# Mutating an antibody Fv against a GreA/GreB elongation factor

An arginine stood out on the target's strands, a positive charge in a site rich in aspartate and glutamate. The target was a GreA/GreB family elongation factor from Pseudomonadota, and the binder was an antibody Fv.

Target sequence: ASAVYFGAWFSVEDEDGSTHDYRIVGADETDAARGWISIDAPFARAALKRRVDDDFEVQTPQGLRRCVITRIEYSEPARAR

Starting Fv: VH: DVQLQESGPGLVKPSQSLSLTCSVTGYSITQDYEWNWIRQFPGNKLEWMGYIRPSGKTKYNPSLKNRVSITRDTSKNQFFLKLNSVTAEDTARYYCTRIELFSAYWGQGTLVTVSA VL: DIVMTQSQKFMSTSVGDRVSITCKASQNVNSYLAWYQQKPGQSPKLLIYSASNRHTGVPDRFTGSGSGTDFTLTINNMKSEDLADYFCQQSSKRPLTFGAGTKLELK

Structure prediction before any mutation:
């Protein structure tokens, strides 16, 4: 099964049922509106190497955020440009 | 290529249970993705019923008031819909789907009529 | 639940026209919005994902725009093969919800 690495497109589901879509990119390619987060960001670091159905927690200013990874894709050519 | 195909009885009597099978080829239902049931009523309204994840965990539409269950048989690469206590309002075309970030796969759908 | 509203159930148009189909969400869905095309006797087919990205194989005459609560599917240079129902779908929060659909008719 796929795991979250550089260039991954992935989705998480929060405890309230909200879904958030992300892409892990380099620090010079971030785009908050599109969910493109730096590989160096704390959220990305928490997600790295996780697989679909893995839970993880990330501390935020609003408190502890608990997420489950629900989708991981590399179908767009993340490395092909 | 991934293909999804619904099967099951097309006619169910009121108060009984509706049971459908989604047969998946070309991808393992235990590997990735959410595997959904979505129905389309007469008049075209679409309703998401729920999903099963690769781990076997499920989530359901609260509008179905715990009448729905989704299970699977991983050895046959199939997942199932059961809807209890059906009424005529459950008459619809039932689809199994895999909805992704960049794509979506829908079965052809199977019509289920609830009638005495 | 997030309610998705497509205010026009039917739209009449002509070949070559520019057609805009609208969809309004009852609360912010960011860009987690898809558009589907459904022709008679067929299952829905994905046209647009993430509000503005065309799915593979979708002609460039189809464009999606908007974010937040107000979304538009635009068909430039309408063709007879575009006769279909069109649905928006949000994936911001479960349960996933759909608009009631807009049926395009050719004159």
């Amino acid at each position: 099964a796929s795991a979250v690495y550089f260039g991954a497109w992935f989705s998480v589901e929060d405890e309230d049922g909200s879904t958030h879509d992300y892409r892990i990119v380099g620090a010079d390619e971030t785009d908050a509106a599109r969910g493109w987060i730096s590989i160096d960001a704390p959220f990305a670091r928490a997600a790295l190497k996780r697989r679909v159905d893995d839970d993880f927690e990330v501390q935020t200013p609003q408190g502890l955020r608990r997420c489950v990874i629900t989708r991981i894709e590399y179908s767009e050519p993340a490395r092909a440009r | 290529d991934v293909q999804l195909q619904e099967s099951g009885p097309g006619l169910v009597k009121p108060s009984q249970s509706l049971s459908l099978t989604c047969s998946v080829t070309g991808y393992s239902i235990t590997q990735d993705y959410e595997w959904n049931w979505i129905r389309q009523f007469p008049g075209n309204k679409l309703e998401w019923m729920g999903y099963i994840r690769p781990s076997g965990k499920t989530k359901y539409n609260p509008s179905l008031k715990n009448r729905v269950s989704i299970t699977r048989d991983t050895s046959k690469n199939q997942f199932f819909l059961k809807l209890n206590s059906v009424t005529a309002e459950d008459t619809a075309r039932y689809y199994c789907t895999r909805i992704e970030l960049f794509s979506a796969y829908w079965g052809q759908g199977t019509l289920v009529t609830v009638s005495a | 639940d997030i309610v998705m509203t497509q205010s026009q159930k039917f739209m009449s148009t002509s070949v070559g026209d520019r057609v805009s189909i609208t969809c309004k969400a009852s609360q912010n869905v960011n860009s987690y919005l898809a558009w589907y095309q459904q022709k008679p006797g067929q299952s829905p087919k994905l046209l647009i994902y993430s509000a503005s990205n065309r799915h593979t194989g979708v002609p460039d005459r189809f464009t999606g725009s908007g974010s937040g609560t107000d979304f538009t599917l635009t068909i430039n240079n309408m063709k007879s093969e575009d006769l279909a129902d069109y649905f928006c779908q949000q994936s911001s929060k479960r349960p996933l919800t759909f608009g009631a659909g807009t049926k395009l008719e050719l004159k």

All structures and binding outcomes here were computed predictions, not measurements. Binder residues are marked heavy or light and numbered sequentially along each chain. Each variant was built on the best design so far, the template, and compared with it.

## 1. Heavy p.Pro54Arg

Heavy p.Pro54Arg appeared detrimental to predicted binding. The proline, in CDR-H2, had rested against target Val52, whereas the variant could not be placed reliably on the target. A long, charged side chain may have been a poor substitute for a compact ring that stiffened the loop.

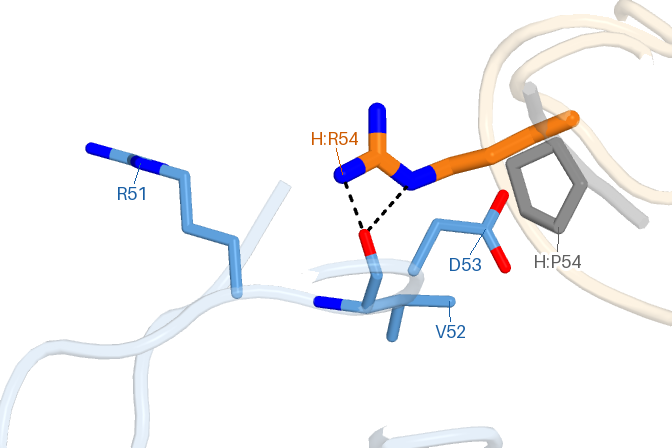
Heavy p.Pro54Arg near target Arg51, Val52 and Asp53, with the old side chain gray, the new one orange and target residues blue. The close-ups each come from a single predicted structure, whose polar contacts are dashed; the discussion ignores those that don't recur across predictions.

## 2. Heavy p.Glu34Thr, p.Tyr51Arg and p.Ser55Tyr

On this prediction, heavy p.Glu34Thr, p.Tyr51Arg and p.Ser55Tyr made binding much weaker. Heavy Glu34 had sat near the like charge of target Glu13, while heavy Tyr51 and Ser55 had hydrogen-bonded to target Glu13 and Asp53, respectively. No dependable complex emerged. Disturbing those bonds perhaps outweighed any relief from repulsion.

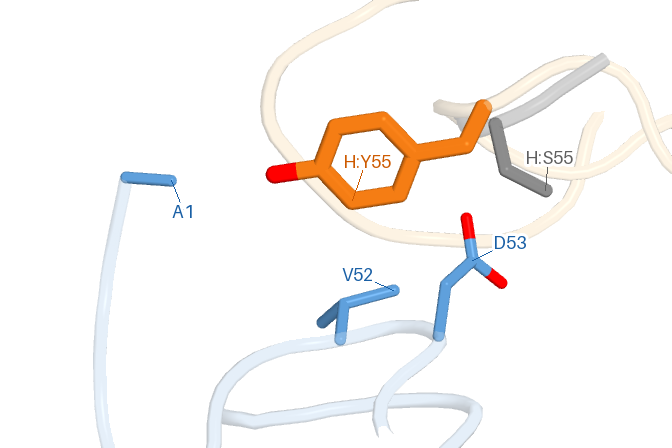
Heavy p.Ser55Tyr, laid onto the template's pose, near target Ala1, Val52 and Asp53.

## 3. Heavy p.Phe102Arg and light p.Lys93Met

Heavy p.Phe102Arg and light p.Lys93Met modified the binder, and its predicted affinity fell sharply. Heavy Phe102 in CDR-H3 had lain against target Trp9, Glu73 and Glu76, and light Lys93 in CDR-L3 against target Ser18. The variant's placement was uncertain, and neither mutation could be blamed alone.

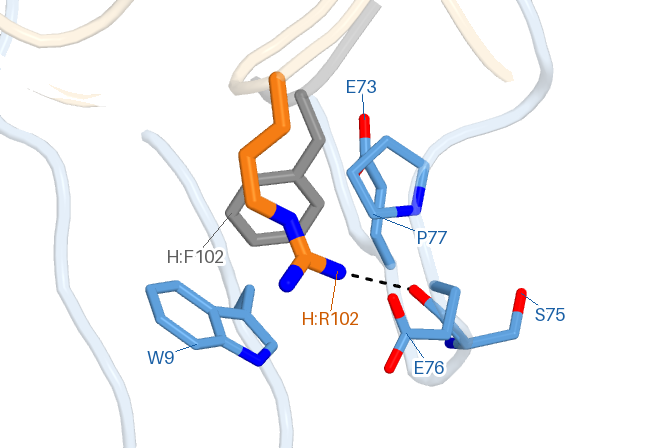
Heavy p.Phe102Arg near target Trp9, Glu73 and Glu76.

## 4. Heavy p.Arg53Met and p.Pro54Asn

With heavy p.Arg53Met and p.Pro54Asn, the modelled grip on the target loosened. Heavy Arg53 had formed a salt bridge with target Asp53 and touched target Val68, beside the proline's contact with target Val52. Methionine could not supply that charge, and asparagine probably relaxed the loop, but there was no trustworthy structure to confirm either explanation.

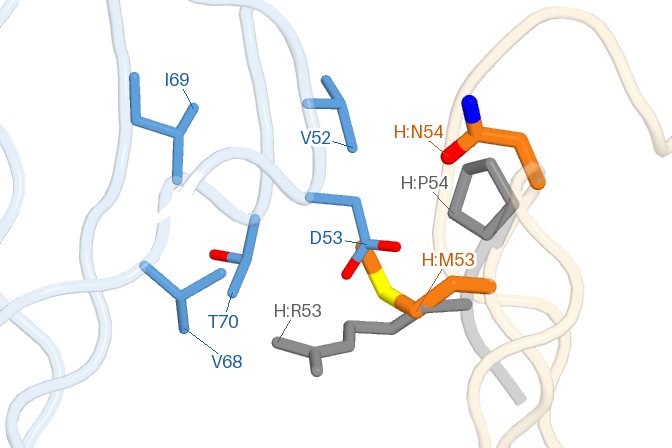
Heavy p.Arg53Met and p.Pro54Asn near target Val52, Asp53 and Val68.

## 5. Heavy p.Glu34Phe

Once heavy p.Glu34Phe was introduced, the Fv was predicted to bind far more tightly. This CDR-H1 position no longer held an acid near target Glu13, and the new ring settled against target Val68 and Thr70. Reduced repulsion and added nonpolar contact probably both helped.

Elsewhere, heavy Tyr51 gained packing against target Glu13, and heavy Arg53 a hydrogen bond to the backbone of target Asp53. Heavy Lys59 lost its salt bridge to target Glu13, and light Tyr32 its bond to the backbone of target Asp21. This variant became the template.

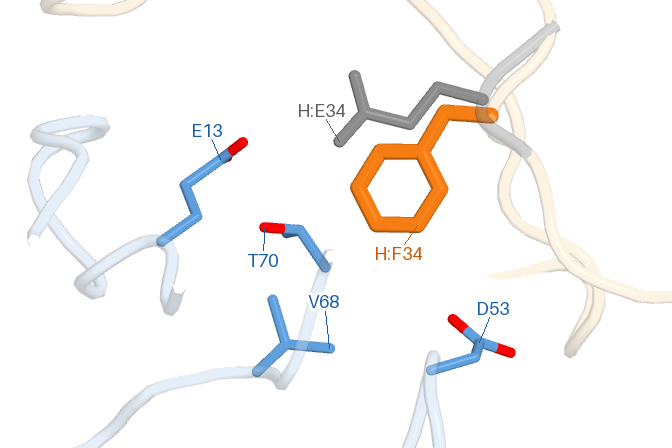
Heavy p.Glu34Phe near target Glu13, Val68 and Thr70, with the old binder laid onto the new pose.

## 6. Heavy p.Asp32Arg and p.Phe102Arg, light p.Tyr32Phe

Looked at heavy p.Asp32Arg and p.Phe102Arg with light p.Tyr32Phe. Predicted call: greatly reduced binding. The Fv sat differently, with heavy Arg32 forming salt bridges to target Glu15 and Asp16. Heavy position 102 lost its contact with target Glu73, and light position 32 left target Thr19 and Asp21 for Glu57. The new bridges apparently did not compensate for the lost arrangement.

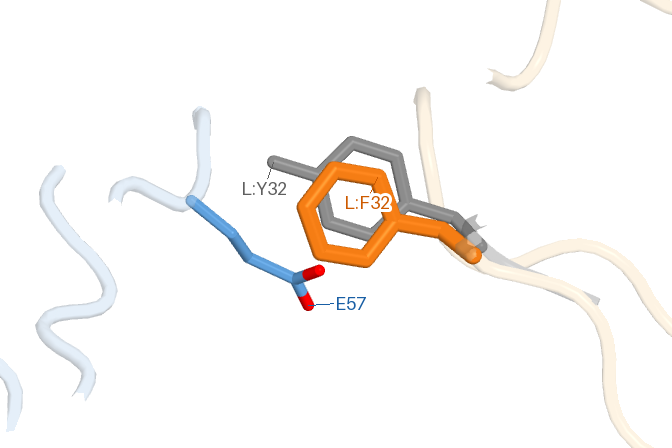
Light p.Tyr32Phe near target Glu57, with the old binder laid onto the new pose.

## 7. Heavy p.Asp32Glu and p.Pro54Gln

Heavy p.Asp32Glu and p.Pro54Gln appeared severely detrimental to predicted binding. Heavy Asp32 had only grazed target Val52, while heavy Pro54 had leaned on target Asp53. No convincing pose was found. The proline's loss was the likelier cause, given variant 1, although this pair did not isolate it.

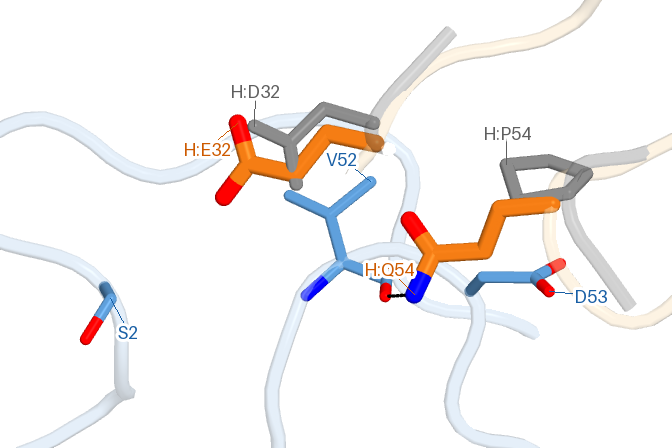
Heavy p.Pro54Gln and p.Asp32Glu near target Ser2, Val52 and Asp53.

## 8. Heavy p.Asp32Ile and p.Phe102Asp, light p.His55Tyr

On this prediction, heavy p.Asp32Ile and p.Phe102Asp with light p.His55Tyr made binding stronger. Heavy Ile32 made fuller, nonpolar contact with target Val52. Heavy position 102 exchanged packing against target Glu73 for a salt bridge with target Arg71. Light position 55, in CDR-L2, had no lasting contact before or after.

Heavy Lys59 regained its bridge to target Glu13. Heavy Leu101 and light Tyr32 met target Arg79, though the tyrosine stopped packing against target Asp21. Either heavy mutation could plausibly have helped, and all three mutations entered the template together.

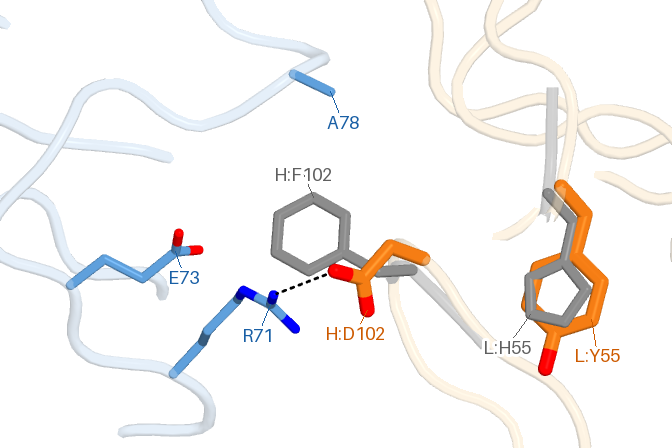
Heavy p.Phe102Asp and light p.His55Tyr with target Arg71, Glu73 and Ala78.

## 9. Light p.Tyr32Glu

The binder was modified through light p.Tyr32Glu, and its computed affinity fell steeply. The CDR-L1 tyrosine had touched target Thr19 and Arg79 and hydrogen-bonded to target Asp21. Glutamate instead paired with target Arg50, and light Lys93 lost contact with target Asp16. The missing ring and repulsion from target Asp21 were both plausible causes.

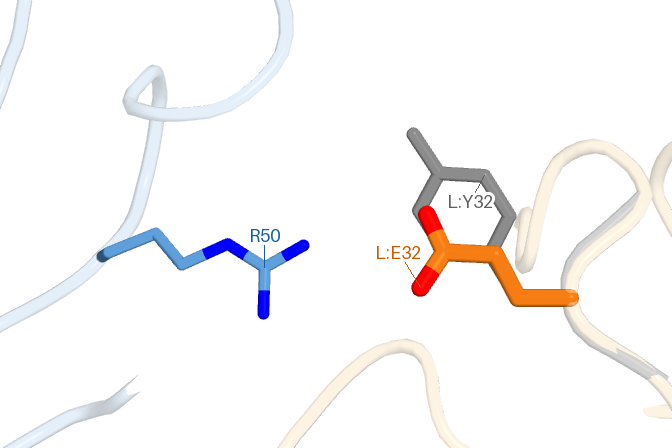
Light p.Tyr32Glu near target Arg50, with the old binder laid onto the new pose.

## 10. Light p.Arg94Glu

The predicted grip of the light p.Arg94Glu variant loosened greatly. The CDR-L3 arginine had made a salt bridge with target Glu13 and a backbone-to-backbone hydrogen bond with target Gly17. The variant found no reliable position, probably because the charge reversal turned attraction into repulsion.

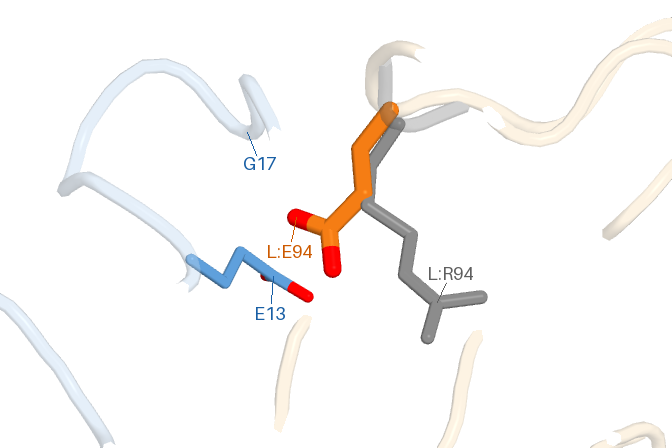
Light p.Arg94Glu, laid onto the template's pose, near target Glu13 and Gly17.

## 11. Heavy p.Gln31Phe and p.Leu101Asp

Once heavy p.Gln31Phe and p.Leu101Asp were in place, the Fv was expected to bind more tightly. Heavy Asp101 kept the leucine's packing against target Arg71 and Arg79 and added salt bridges to both. Heavy position 31 made no stable contact in either form, and heavy Ile32 eased away from target Val52. Charge pairing was the likelier explanation, though it was not tested alone. Both mutations joined the template.

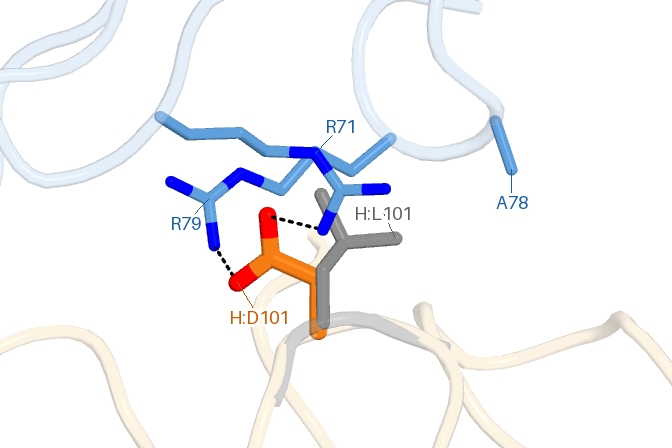
Heavy p.Leu101Asp near target Arg71, Ala78 and Arg79.

## 12. Heavy p.Asp101Lys and p.Asp102Lys, light p.Tyr32Phe

Looked at heavy p.Asp101Lys and p.Asp102Lys with light p.Tyr32Phe. Predicted call: sharply reduced binding. Lysines replaced the acids that had paired with target Arg71 and Arg79, and phenylalanine lacked the hydroxyl for bonding to target Asp21. Repulsion seemed likely, but the complex was too uncertain to show it.

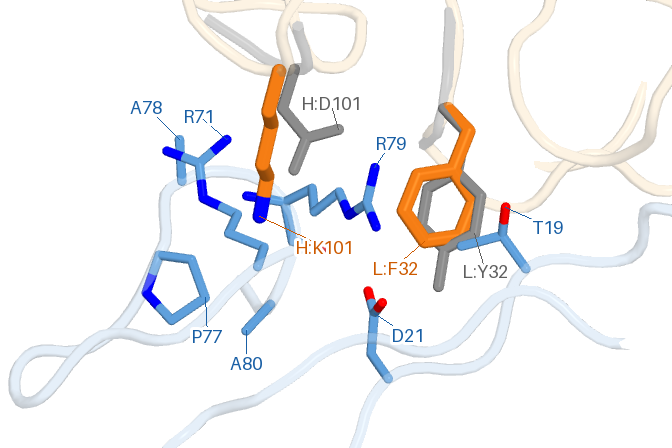
Light p.Tyr32Phe and heavy p.Asp101Lys, laid onto the template's pose, near target Thr19, Asp21, Arg71 and Arg79.

## 13. Heavy p.Arg53Gly and p.Asp101Tyr, light p.Tyr32Phe

Heavy p.Arg53Gly and p.Asp101Tyr with light p.Tyr32Phe appeared highly detrimental to modelled binding. Heavy Arg53 had bridged target Asp53 and Asp55, heavy Asp101 had bridged target Arg71 and Arg79, and light Tyr32 had bonded to target Asp21. No credible pose remained, perhaps because three polar anchors went at once.

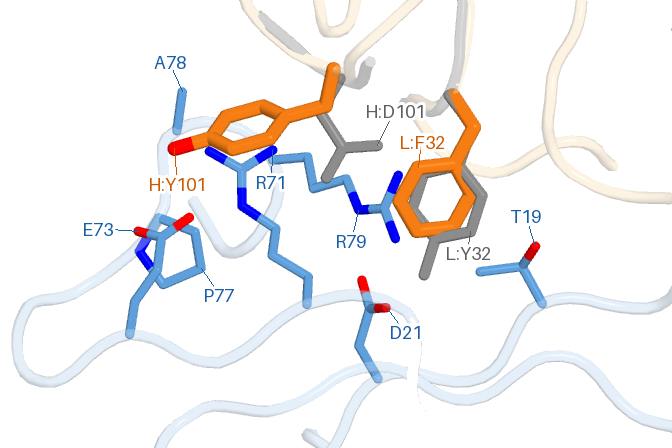
Heavy p.Asp101Tyr and light p.Tyr32Phe, laid onto the template's pose, near target Thr19, Asp21, Arg71 and Arg79.

## 14. Heavy p.Phe34Leu and p.Tyr51Asn, light p.Tyr32Phe

On this prediction, heavy p.Phe34Leu and p.Tyr51Asn with light p.Tyr32Phe made binding far weaker. Heavy Leu34 no longer held target Val68 and Thr70, nor heavy Asn51 target Glu13, suggesting that the smaller side chains fell short. Light Phe32 kept its packing but lost the hydrogen bond to target Asp21. Heavy Arg53 traded its bridge with target Asp55 for one with target Glu13, and heavy Arg53 and Lys59 both lost bonds to the target backbone.

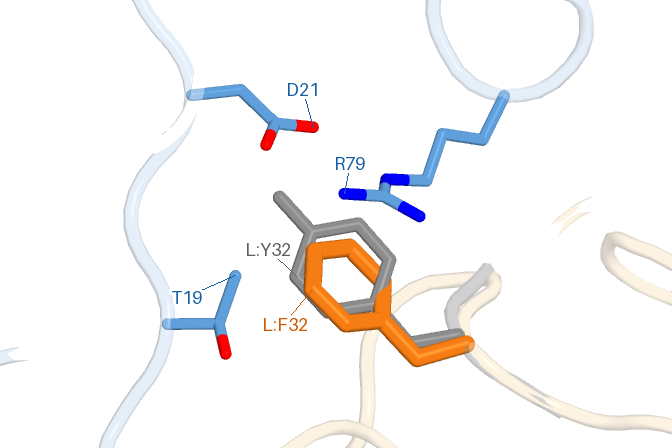
Light p.Tyr32Phe near target Thr19, Asp21 and Arg79.

## 15. Heavy p.Ile32Ser and p.Asp101Leu, light p.Ser31Ala

Heavy p.Ile32Ser and p.Asp101Leu with light p.Ser31Ala altered the binder, and its predicted affinity fell. Heavy Leu101 still touched target Arg79 but could form neither of the aspartate's salt bridges, probably the main cost. Heavy position 32 brushed target Val52 as before. Light position 31 lost a faint contact with target Arg79, and light Ser50 parted from target Ala78.

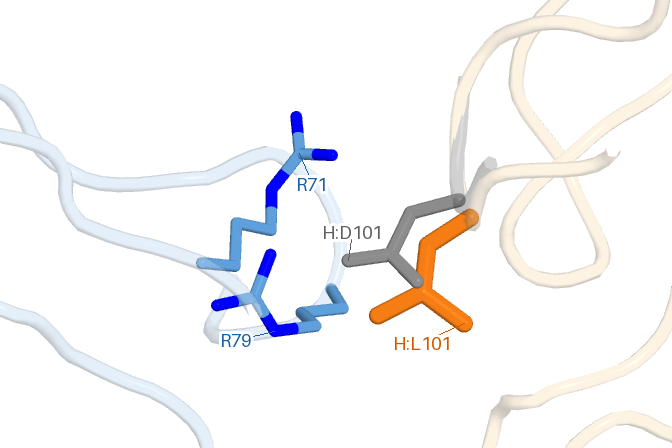
Heavy p.Asp101Leu near target Arg71 and Arg79.

## The resulting design

Variant 11 was the best overall, with a confidently modelled interface and far better predicted binding than the start. It carried heavy p.Gln31Phe, p.Asp32Ile, p.Glu34Phe, p.Leu101Asp and p.Phe102Asp, plus light p.His55Tyr.

Final Fv: VH: DVQLQESGPGLVKPSQSLSLTCSVTGYSITFIYFWNWIRQFPGNKLEWMGYIRPSGKTKYNPSLKNRVSITRDTSKNQFFLKLNSVTAEDTARYYCTRIEDDSAYWGQGTLVTVSA VL: DIVMTQSQKFMSTSVGDRVSITCKASQNVNSYLAWYQQKPGQSPKLLIYSASNRYTGVPDRFTGSGSGTDFTLTINNMKSEDLADYFCQQSSKRPLTFGAGTKLELK

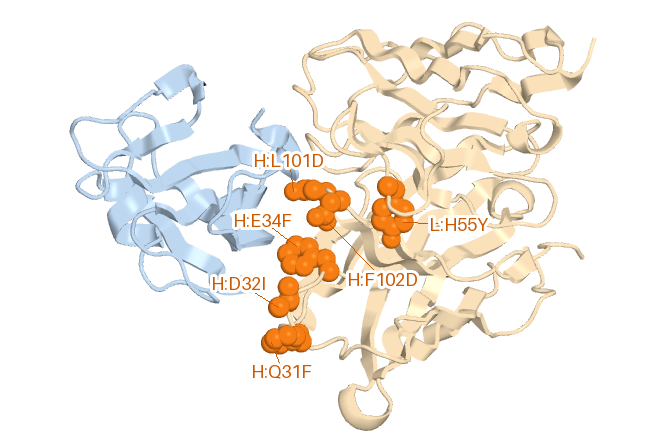
The whole final complex, with the target pale blue, the binder pale orange and side chains that differ from the start as orange spheres.

## What the target wanted

The predictions favored matching charge patch by patch. Aspartates at heavy 101 and 102 faced target Arg71, with the former also reaching target Arg79. Heavy Arg53 and Lys57 met the target's Asp53 and Asp55 patch, while heavy Lys59 and light Arg94 met target Glu13.

They also favored phenylalanine at heavy 34 against target Val68 and Thr70, the only gain traced to a single mutation. Hydroxyl-bearing heavy Tyr51, heavy Ser55 and light Tyr32 bonded to target Glu13, Asp53 and Asp21, respectively, though the hydroxyls' value was never isolated.

The predictions argued against acids at heavy 34, light 32 and light 94, and against replacing heavy Pro54. On the evidence of combined mutations only, they also disfavored positive charge at heavy 101 or 102, removal of heavy Arg53, and smaller side chains in place of heavy Phe34 and Tyr51.